Researcher: The target is a DNA primase from Alphaproteobacteria, or possibly one domain of it, and the binder is an antibody Fv.

Target: MSGLYSGGQPDRLRRVDFAAINRAALRNALGVVRGLLPDGRLEGHEYAFRNPLRPDKRFGSAKVNILNGRWADFATGDGGGDLVSLAAFVSGLPQREAAIRLAQSLGVSPWA

Starting design: VH: QVQLQQPGAELVKPGASVKLSCKASGYTFSRYNIHWVKQRPGHGLEWIGEIMNIFGILNYNEKIQKKATLTADKSSSTAFMQLSSLTSEDSAVYYCARQERGNVLGVWGAGTTVTVSS VL: DILLTQSPAILSVSPGERVSFSCRASQSVSNNLHWYQQRTNGSPRLLIKYASTLESGIPSRFSGSGSGTDFTLSINSVESEDIANYYCQQTYELPFTFGSGTKLEIK

The two are predicted to dock like this:
Amino acid sequence: MSGLYSGGQPDRLRRVDFAAINRAALRNALGVVRGLLPDGRLEGHEYAFRNPLRPDKRFGSAKVNILNGRWADFATGDGGGDLVSLAAFVSGLPQREAAIRLAQSLGVSPWA
Amino acid sequence: QVQLQQPGAELVKPGASVKLSCKASGYTFSRYNIHWVKQRPGHGLEWIGEIMNIFGILNYNEKIQKKATLTADKSSSTAFMQLSSLTSEDSAVYYCARQERGNVLGVWGAGTTVTVSS
Amino acid sequence: DILLTQSPAILSVSPGERVSFSCRASQSVSNNLHWYQQRTNGSPRLLIKYASTLESGIPSRFSGSGSGTDFTLSINSVESEDIANYYCQQTYELPFTFGSGTKLEIK
């Protein structure tokens, strides 16, 4: 069933449950970050990656913590507090759209 | 040097299936999404669907009859589109295109011309 | 589905003239409207992204404007290499859709 609508509301009007999506993403955090950033490496609890906005930057300046989803590129100041924000950063999509796509990837409803 | 290679032509019979390939080179295949676009004379460009490698998901244009099946082989860096139960309305040029950051299609294949005739 | 209406279907102009292409959306797409060029026997080529941002490598004679439902692509001095079909595309919601196209001809 392709029912992402609720009672005929178009998707653009529905409220996204960011907290639920982030909780679902954290339950499979390593799978999520490997999907988003396939050339990264797990180093302890941090997944090191090359910042996609700086393809010529040295590997490892950017990291995401797979326990809590916080991520940063310490050379540029890019960062965010959750895996939805990481998905938005990597994809270049608005946070709402990245959240919806991530929810689809996880097999969970994006809607509040 | 980023390229998407598509075969130039496919001649197929009505009722058959065809599997169109889109081989990527010059970049890391799994970091970019691939879209498929149909172009019939007189109908312009029609979005068929996308393989969102970044998210590991597929989306199809639900308005179009369920004709296409999209797959990808990461080990060969190739996206595929299988078209089934072909009719003359499926005769078209089919493009694959790489999604850049955001929702824009910056790199296009040369297209495969599919001709359905008996 | 969001319908994109392009007008006119054919534009005929002389070299060096300014030309404008119209794309009207059936509902707001904010700035999620992109323009592509397709020369005869060629693949589409991205020209303008997000209504007004010129793609790298595209000549500065091309520009885009608009938001919401009404969008314009302009060429400020048409050259012979600009003979092509021009398509707008929205990526505001699935399914993504293209306009019907405007053919540019040189007299």

Where does the antibody sit?

Modeller: On a mostly helical patch and its neighbouring loops. Every structure and binding effect here is computed, and none is measured. Numbering runs sequentially along each chain. Heavy CDR-H2 lies against the target helix carrying Arg101, Gln104 and Ser105, CDR-H3 meets the region around target Ser91, and CDR-H1 reaches target Pro38 and Asp39. Light CDR-L3 contacts target Arg12. Each step is compared with the reference, meaning the best design so far.

Researcher: True or false: the heavy Met52→Asp variant binds less tightly than the starting reference.

Modeller: True, it is predicted to bind far less tightly. In CDR-H2, methionine rests against target Arg101. Aspartate might seem a natural partner for arginine, but the variant has no reliable placement, so its contacts are unknown. The reference stands.

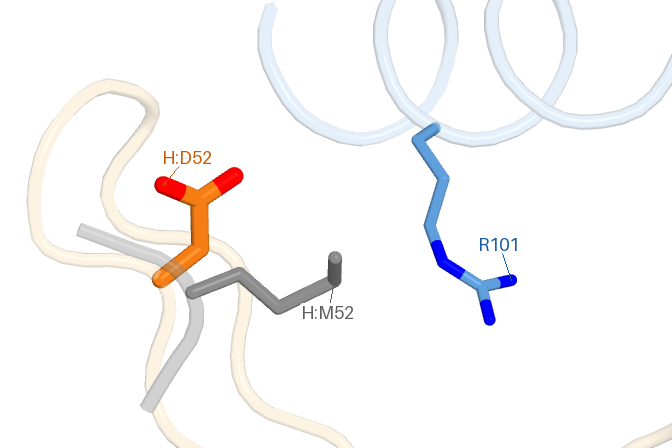
Heavy Met52→Asp near target Arg101, laid onto the earlier pose, with the old side chain gray, the new one orange and the target blue. These views use one predicted model apiece and draw its polar contacts as dashes; the text follows the consensus of the predictions, so the two can differ.

Researcher: Can I order heavy Gly56→Asn without worrying about losing binding?

Modeller: Yes, binding is predicted to improve, and this becomes the reference. Neither residue at this CDR-H2 position steadily touches the target, but heavy Ile54 gains a contact with target Ser91. Replacing flexible glycine may steady the loop in a useful shape.

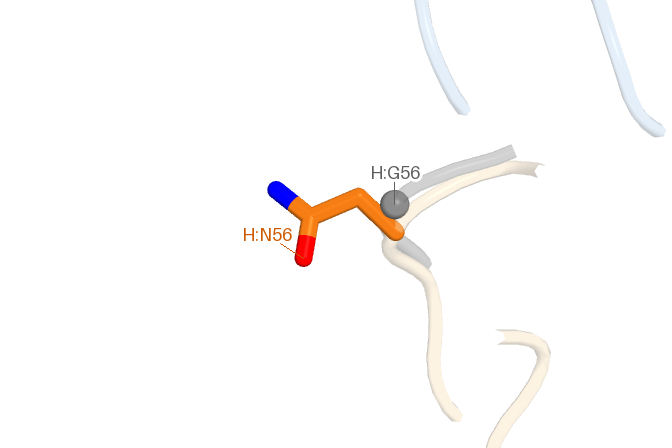
Heavy Gly56→Asn, with no target residue close enough to draw.

Researcher: Should heavy Arg31→Tyr go into the affinity-maturation round?

Modeller: No, it severely undermines predicted binding. This CDR-H1 arginine lies against target Pro38 and forms a salt bridge with target Asp39. Tyrosine keeps the proline contact and adds target Pro52, but that apparently cannot repay the lost charge pair.

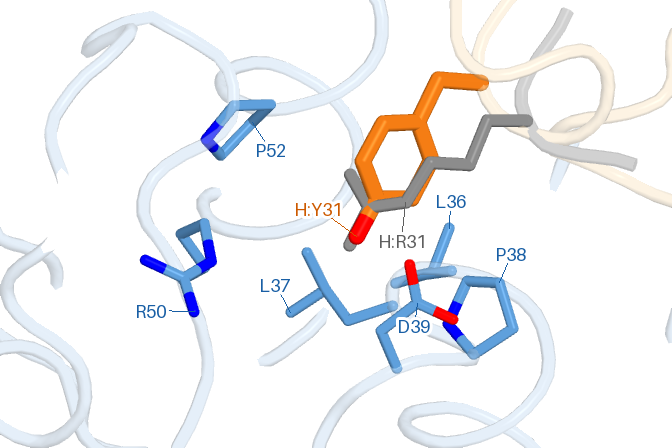
Heavy Arg31→Tyr near target Pro38, Asp39, Arg50 and Pro52.

Researcher: I'm worried heavy Phe55→Leu might wreck binding. Should I be?

Modeller: Yes, binding is predicted to worsen greatly. This CDR-H2 phenylalanine nestles among target Leu36, Ala87, Ser91, Arg101 and Leu102, while its backbone hydrogen-bonds to target Ser105. With leucine, no dependable complex emerges. Although hydrophobic, it probably fills the pocket less well than the larger, flat ring.

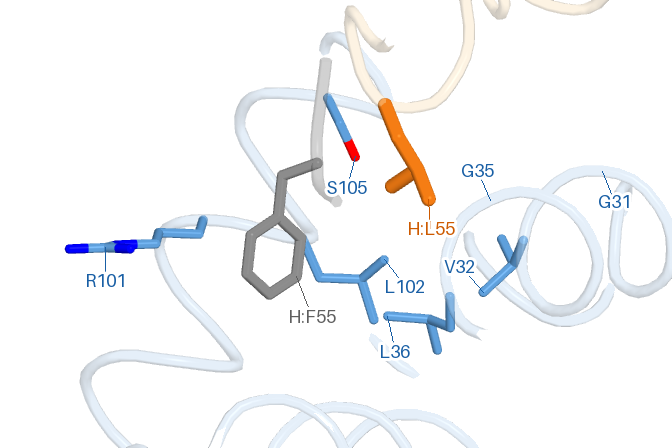
Heavy Phe55→Leu near target Leu36, Arg101, Leu102 and Ser105.

Researcher: Quick sanity check on heavy Asn103→Gln: gain, loss, or wash?

Modeller: A large predicted loss. In CDR-H3, asparagine touches target Leu93 and hydrogen-bonds to target Glu97. Glutamine keeps only the leucine contact. Its extra methylene probably carries the same amide group out of bonding position.

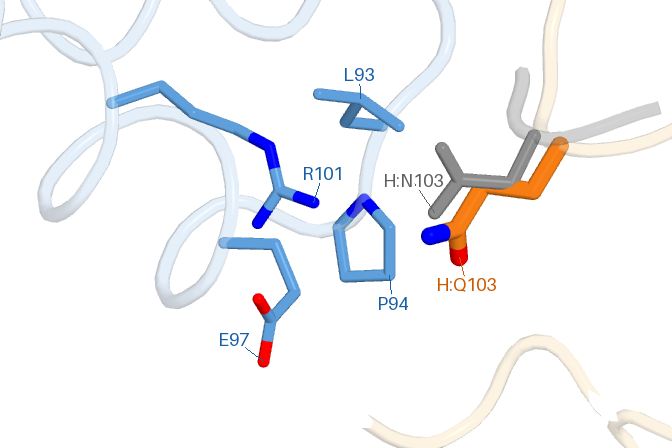
Heavy Asn103→Gln near target Leu93, Pro94, Glu97 and Arg101.

Researcher: Does the heavy Gln99→Tyr variant show enhanced affinity over the reference?

Modeller: No, modelled affinity is much diminished. This CDR-H3 glutamine only grazes target Leu93, yet with tyrosine the antibody cannot be placed confidently. So faint a contact doesn't explain the loss, though the ring might crowd the loop.

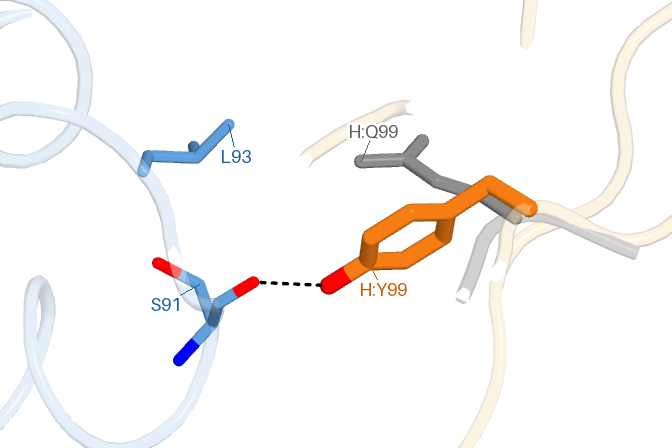
Heavy Gln99→Tyr near target Ser91 and Leu93.

Researcher: True or false: the heavy Ser30→Met variant binds less tightly than the reference.

Modeller: False, it is predicted to bind more tightly. The substitution joins heavy Asn56 in the new reference. In CDR-H1, serine brushes target Pro38, and methionine brushes both that proline and target Gly35. The longer, nonpolar side chain may cover more of the rim, but such marginal contacts leave the cause uncertain.

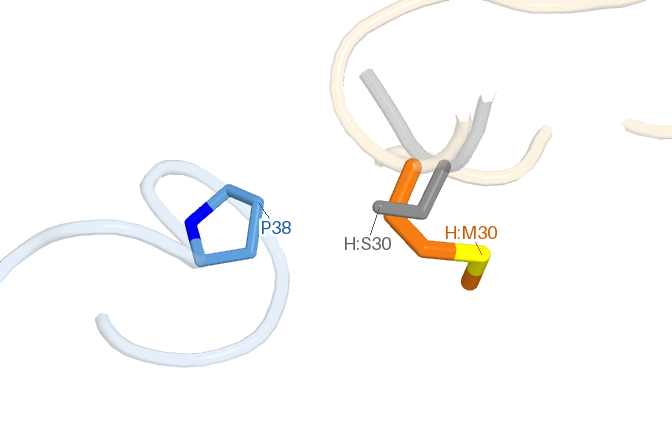
Heavy Ser30→Met near target Pro38.

Researcher: On this reference, can I order heavy Met52→Asp without losing binding?

Modeller: No, binding is expected to drop sharply. Methionine's contact with target Arg101 gives way to aspartate touching and hydrogen-bonding to target Ser105. The antibody shifts, and heavy Arg31 stops packing against target Pro38. Hydrogen bonds from heavy Asn59 to target Gln104 and from heavy Asn103 to target Glu97 also go. Those losses seem to outweigh the new bond.

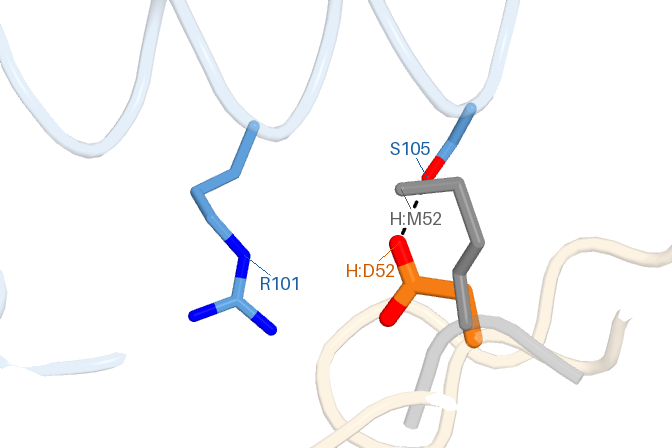
Heavy Met52→Asp near target Arg101 and Ser105, with the old binder laid onto the new pose.

Researcher: Does heavy Met52→Val belong in the affinity-maturation round?

Modeller: No, it lowers predicted binding, though less than aspartate does. Valine still meets target Arg101, but the pose moves. Heavy Gly102 gains a backbone hydrogen bond with target Gly92, while heavy Arg31 loses its hold on target Pro38 and Asp39, and heavy Phe55 loses its backbone bond to target Ser105. Methionine's reach and nonpolar character may both help seat the antibody.

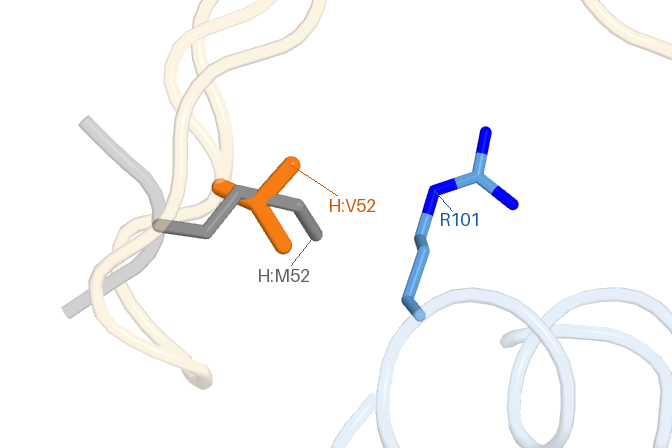
Heavy Met52→Val near target Arg101.

Researcher: Should I worry that heavy Asn59→Asp might wreck binding?

Modeller: Yes, binding is predicted to worsen. This CDR-H2 position trades a hydrogen bond with target Gln104 for a salt bridge with target Arg101. A charged group is costly to pull out of water, and the bridge may not cover both that cost and the lost bond.

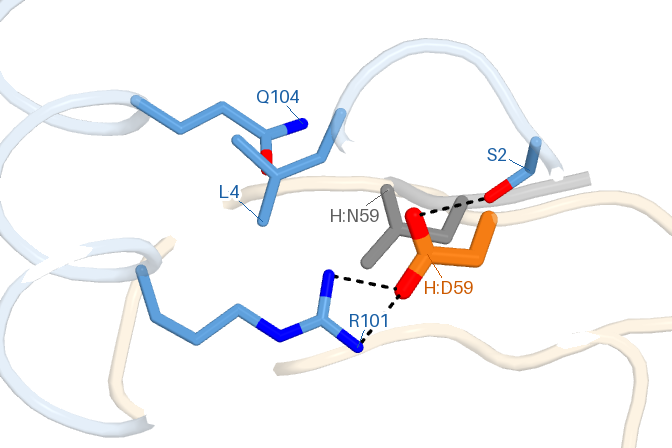
Heavy Asn59→Asp near target Ser2, Leu4, Arg101 and Gln104.

Researcher: Heavy Phe55→Gln: gain, loss, or wash?

Modeller: A large loss in computed binding. Phenylalanine occupies the pocket lined by target Leu36, Ala87 and Leu102, whereas the glutamine variant finds no convincing seat. A flexible, polar amide is probably a poor match for those nonpolar walls.

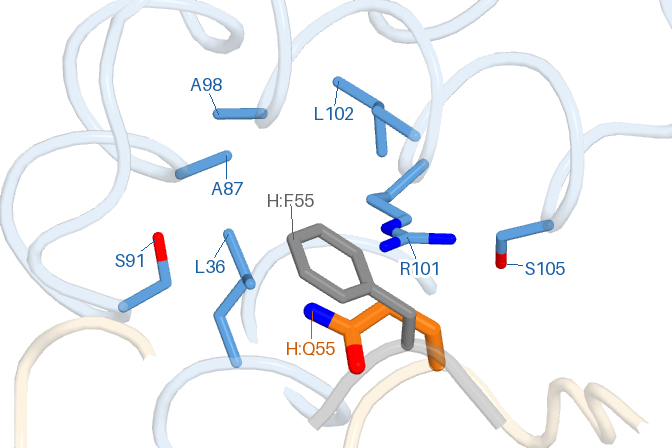
Heavy Phe55→Gln laid onto the earlier pose, near target Leu36, Ala87, Ser91, Arg101 and Leu102.

Researcher: Does heavy Ile57→Leu enhance affinity over the reference?

Modeller: No, predicted affinity is diminished. In CDR-H2, isoleucine lies across target Arg101, Gln104 and Ser105, and leucine loses the serine contact. Heavy Arg31 gains a hydrogen bond to the backbone of target Arg50, but heavy Asn59 and Asn103 lose theirs to target Gln104 and Glu97. The two side chains are isomers, so the branch position seems to matter.

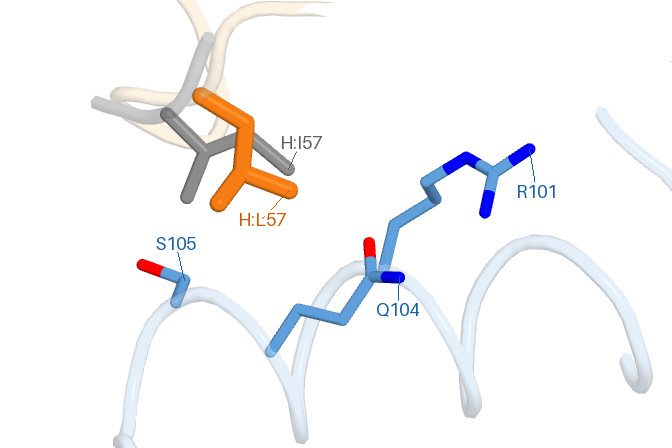
Heavy Ile57→Leu near target Arg101, Gln104 and Ser105.

Researcher: True or false: heavy Gly102→Ser loosens binding relative to the reference.

Modeller: True, and the predicted drop is large. This CDR-H3 glycine makes a backbone-to-backbone hydrogen bond with target Ser91. Serine loses it and only skims target Ser91, Gly92 and Leu93, although heavy Arg101 gains a bond to the backbone of target Val90. Even a small side chain may hinder the close approach that glycine allows.

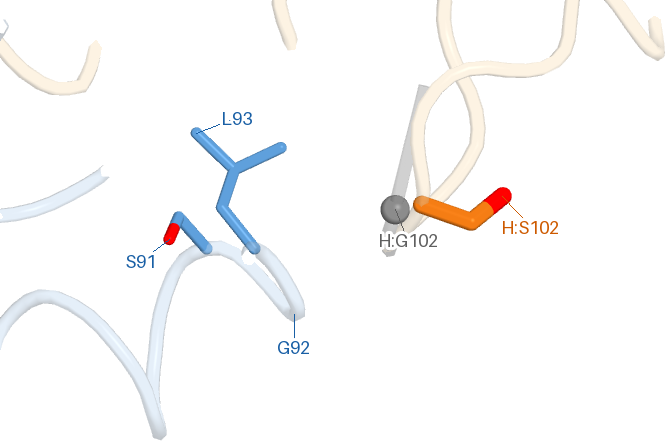
Heavy Gly102→Ser near target Ser91, Gly92 and Leu93.

Researcher: Can I order heavy Ile57→Phe and expect to keep binding?

Modeller: No, modelled binding falls steeply. Isoleucine fits along the target helix at Arg101, Gln104 and Ser105, but phenylalanine yields no trustworthy arrangement. The ring may be too bulky for that space.

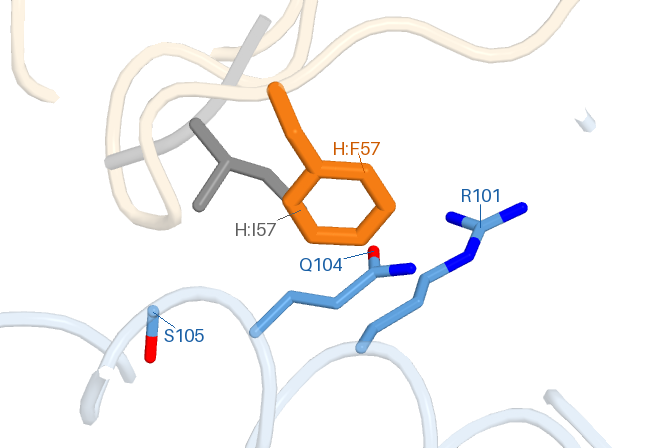
Heavy Ile57→Phe near target Arg101, Gln104 and Ser105.

Researcher: Should heavy Phe55→Tyr go into affinity maturation?

Modeller: No, it is predicted to undermine binding badly. Tyrosine adds only a hydroxyl to the ring beside target Leu36 and Leu102, yet the antibody's position becomes uncertain. Together with the leucine and glutamine steps, this suggests a pocket that wants a full ring and has no room or partner for a polar tip.

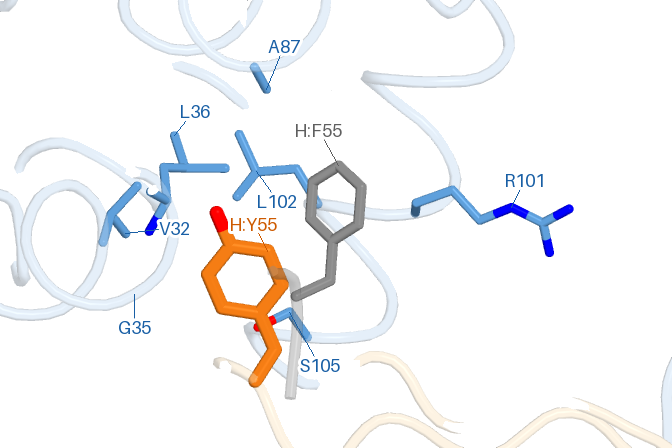
Heavy Phe55→Tyr laid onto the earlier pose, near target Val32, Leu36, Ala87 and Leu102.

Researcher: I'm worried about what heavy Leu58→Ile does to binding. Should I be?

Modeller: No, predicted binding is about the same, so the reference keeps leucine. Its backbone hydrogen bond to target Gln104 becomes a glancing contact with isoleucine. That bond apparently contributes little, or something compensates for it.

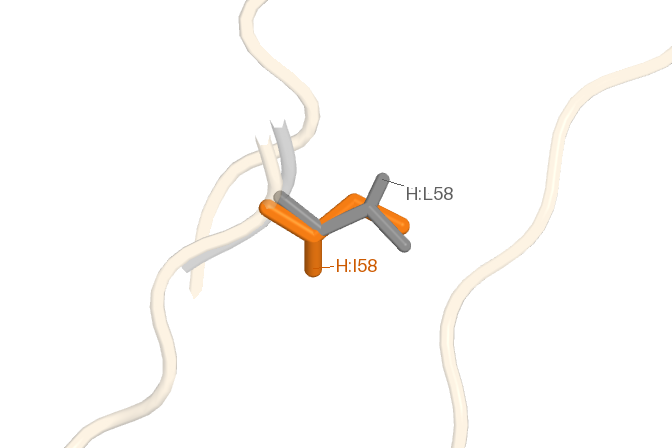
Heavy Leu58→Ile, with no target residue close enough to draw.

Researcher: Quick check on heavy Gln99→Tyr, now with heavy Met30 present: gain, loss, or wash?

Modeller: A large predicted loss again. Glutamine just brushes target Leu93, and the tyrosine variant has no well-defined placement. The contacts give no clear cause, but the repeat suggests that the base of CDR-H3 accommodates this ring poorly.

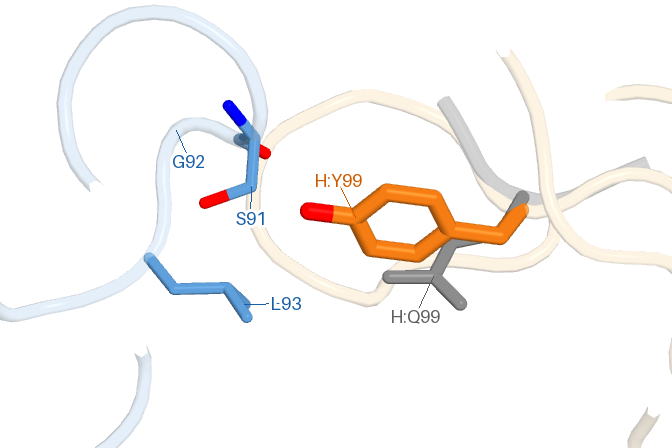
Heavy Gln99→Tyr laid onto the earlier pose, near target Ser91, Gly92 and Leu93.

Researcher: Does the heavy Ile57→Gln variant show enhanced affinity over the reference?

Modeller: No, computed affinity is greatly diminished. Isoleucine's fit against target Arg101, Gln104 and Ser105 gives way to an unresolved pose. Since leucine and phenylalanine also lose, this position probably needs both nonpolar character and isoleucine's shape.

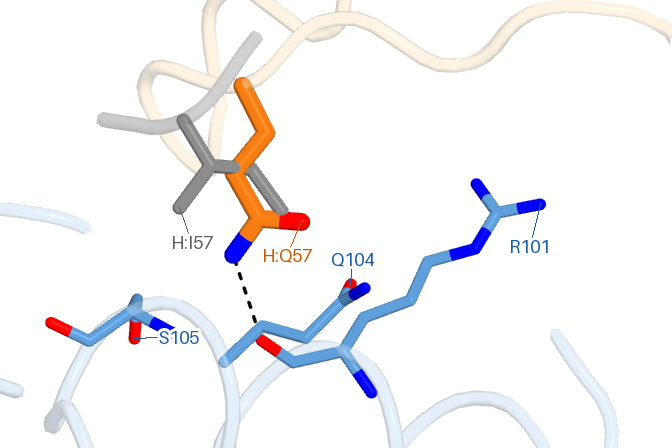
Heavy Ile57→Gln near target Arg101, Gln104 and Ser105.

Researcher: Which design comes out best overall?

Modeller: The one carrying heavy Gly56→Asn and heavy Ser30→Met, with the light chain unchanged. It is predicted to bind better than the start, with moderate confidence in its interface.

Final design: VH: QVQLQQPGAELVKPGASVKLSCKASGYTFMRYNIHWVKQRPGHGLEWIGEIMNIFNILNYNEKIQKKATLTADKSSSTAFMQLSSLTSEDSAVYYCARQERGNVLGVWGAGTTVTVSS VL: DILLTQSPAILSVSPGERVSFSCRASQSVSNNLHWYQQRTNGSPRLLIKYASTLESGIPSRFSGSGSGTDFTLSINSVESEDIANYYCQQTYELPFTFGSGTKLEIK

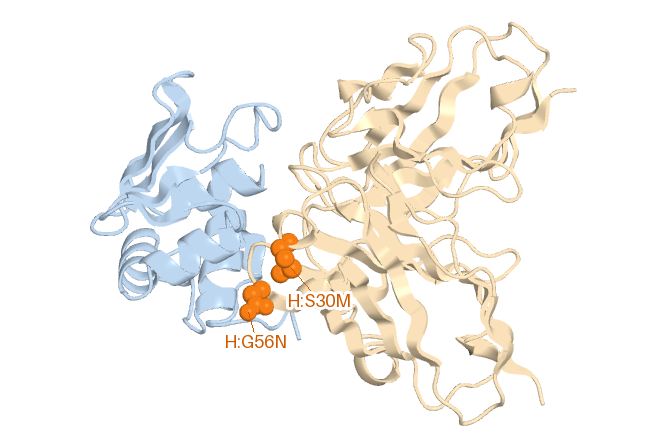
The whole final complex, with the target pale blue, the binder pale orange, and the side chains of heavy Met30 and Asn56 as orange spheres.

Researcher: What does this target want from a binder?

Modeller: The predictions favor a closely fitted, nonpolar CDR-H2 core: heavy Phe55 in the pocket by target Leu36 and Leu102, long heavy Met52 against target Arg101, and branched heavy Ile57 along the same helix. Around it, they favor a positive heavy Arg31 facing target Asp39, short amides at heavy Asn59 and Asn103 for target Gln104 and Glu97, and heavy Gly102 for a close backbone approach to target Ser91. Heavy Arg101 also contacts target Leu53, Phe89 and Gly92, and light Tyr92 and Glu93 hold target Arg12, though no step tests them.

They argue against resizing the core or making it polar, trading established contacts for a tempting charge pair, and putting tyrosine at heavy position 99. The predicted gains come from asparagine at heavy 56 and methionine at heavy 30, which sit beside key residues and make little direct contact themselves.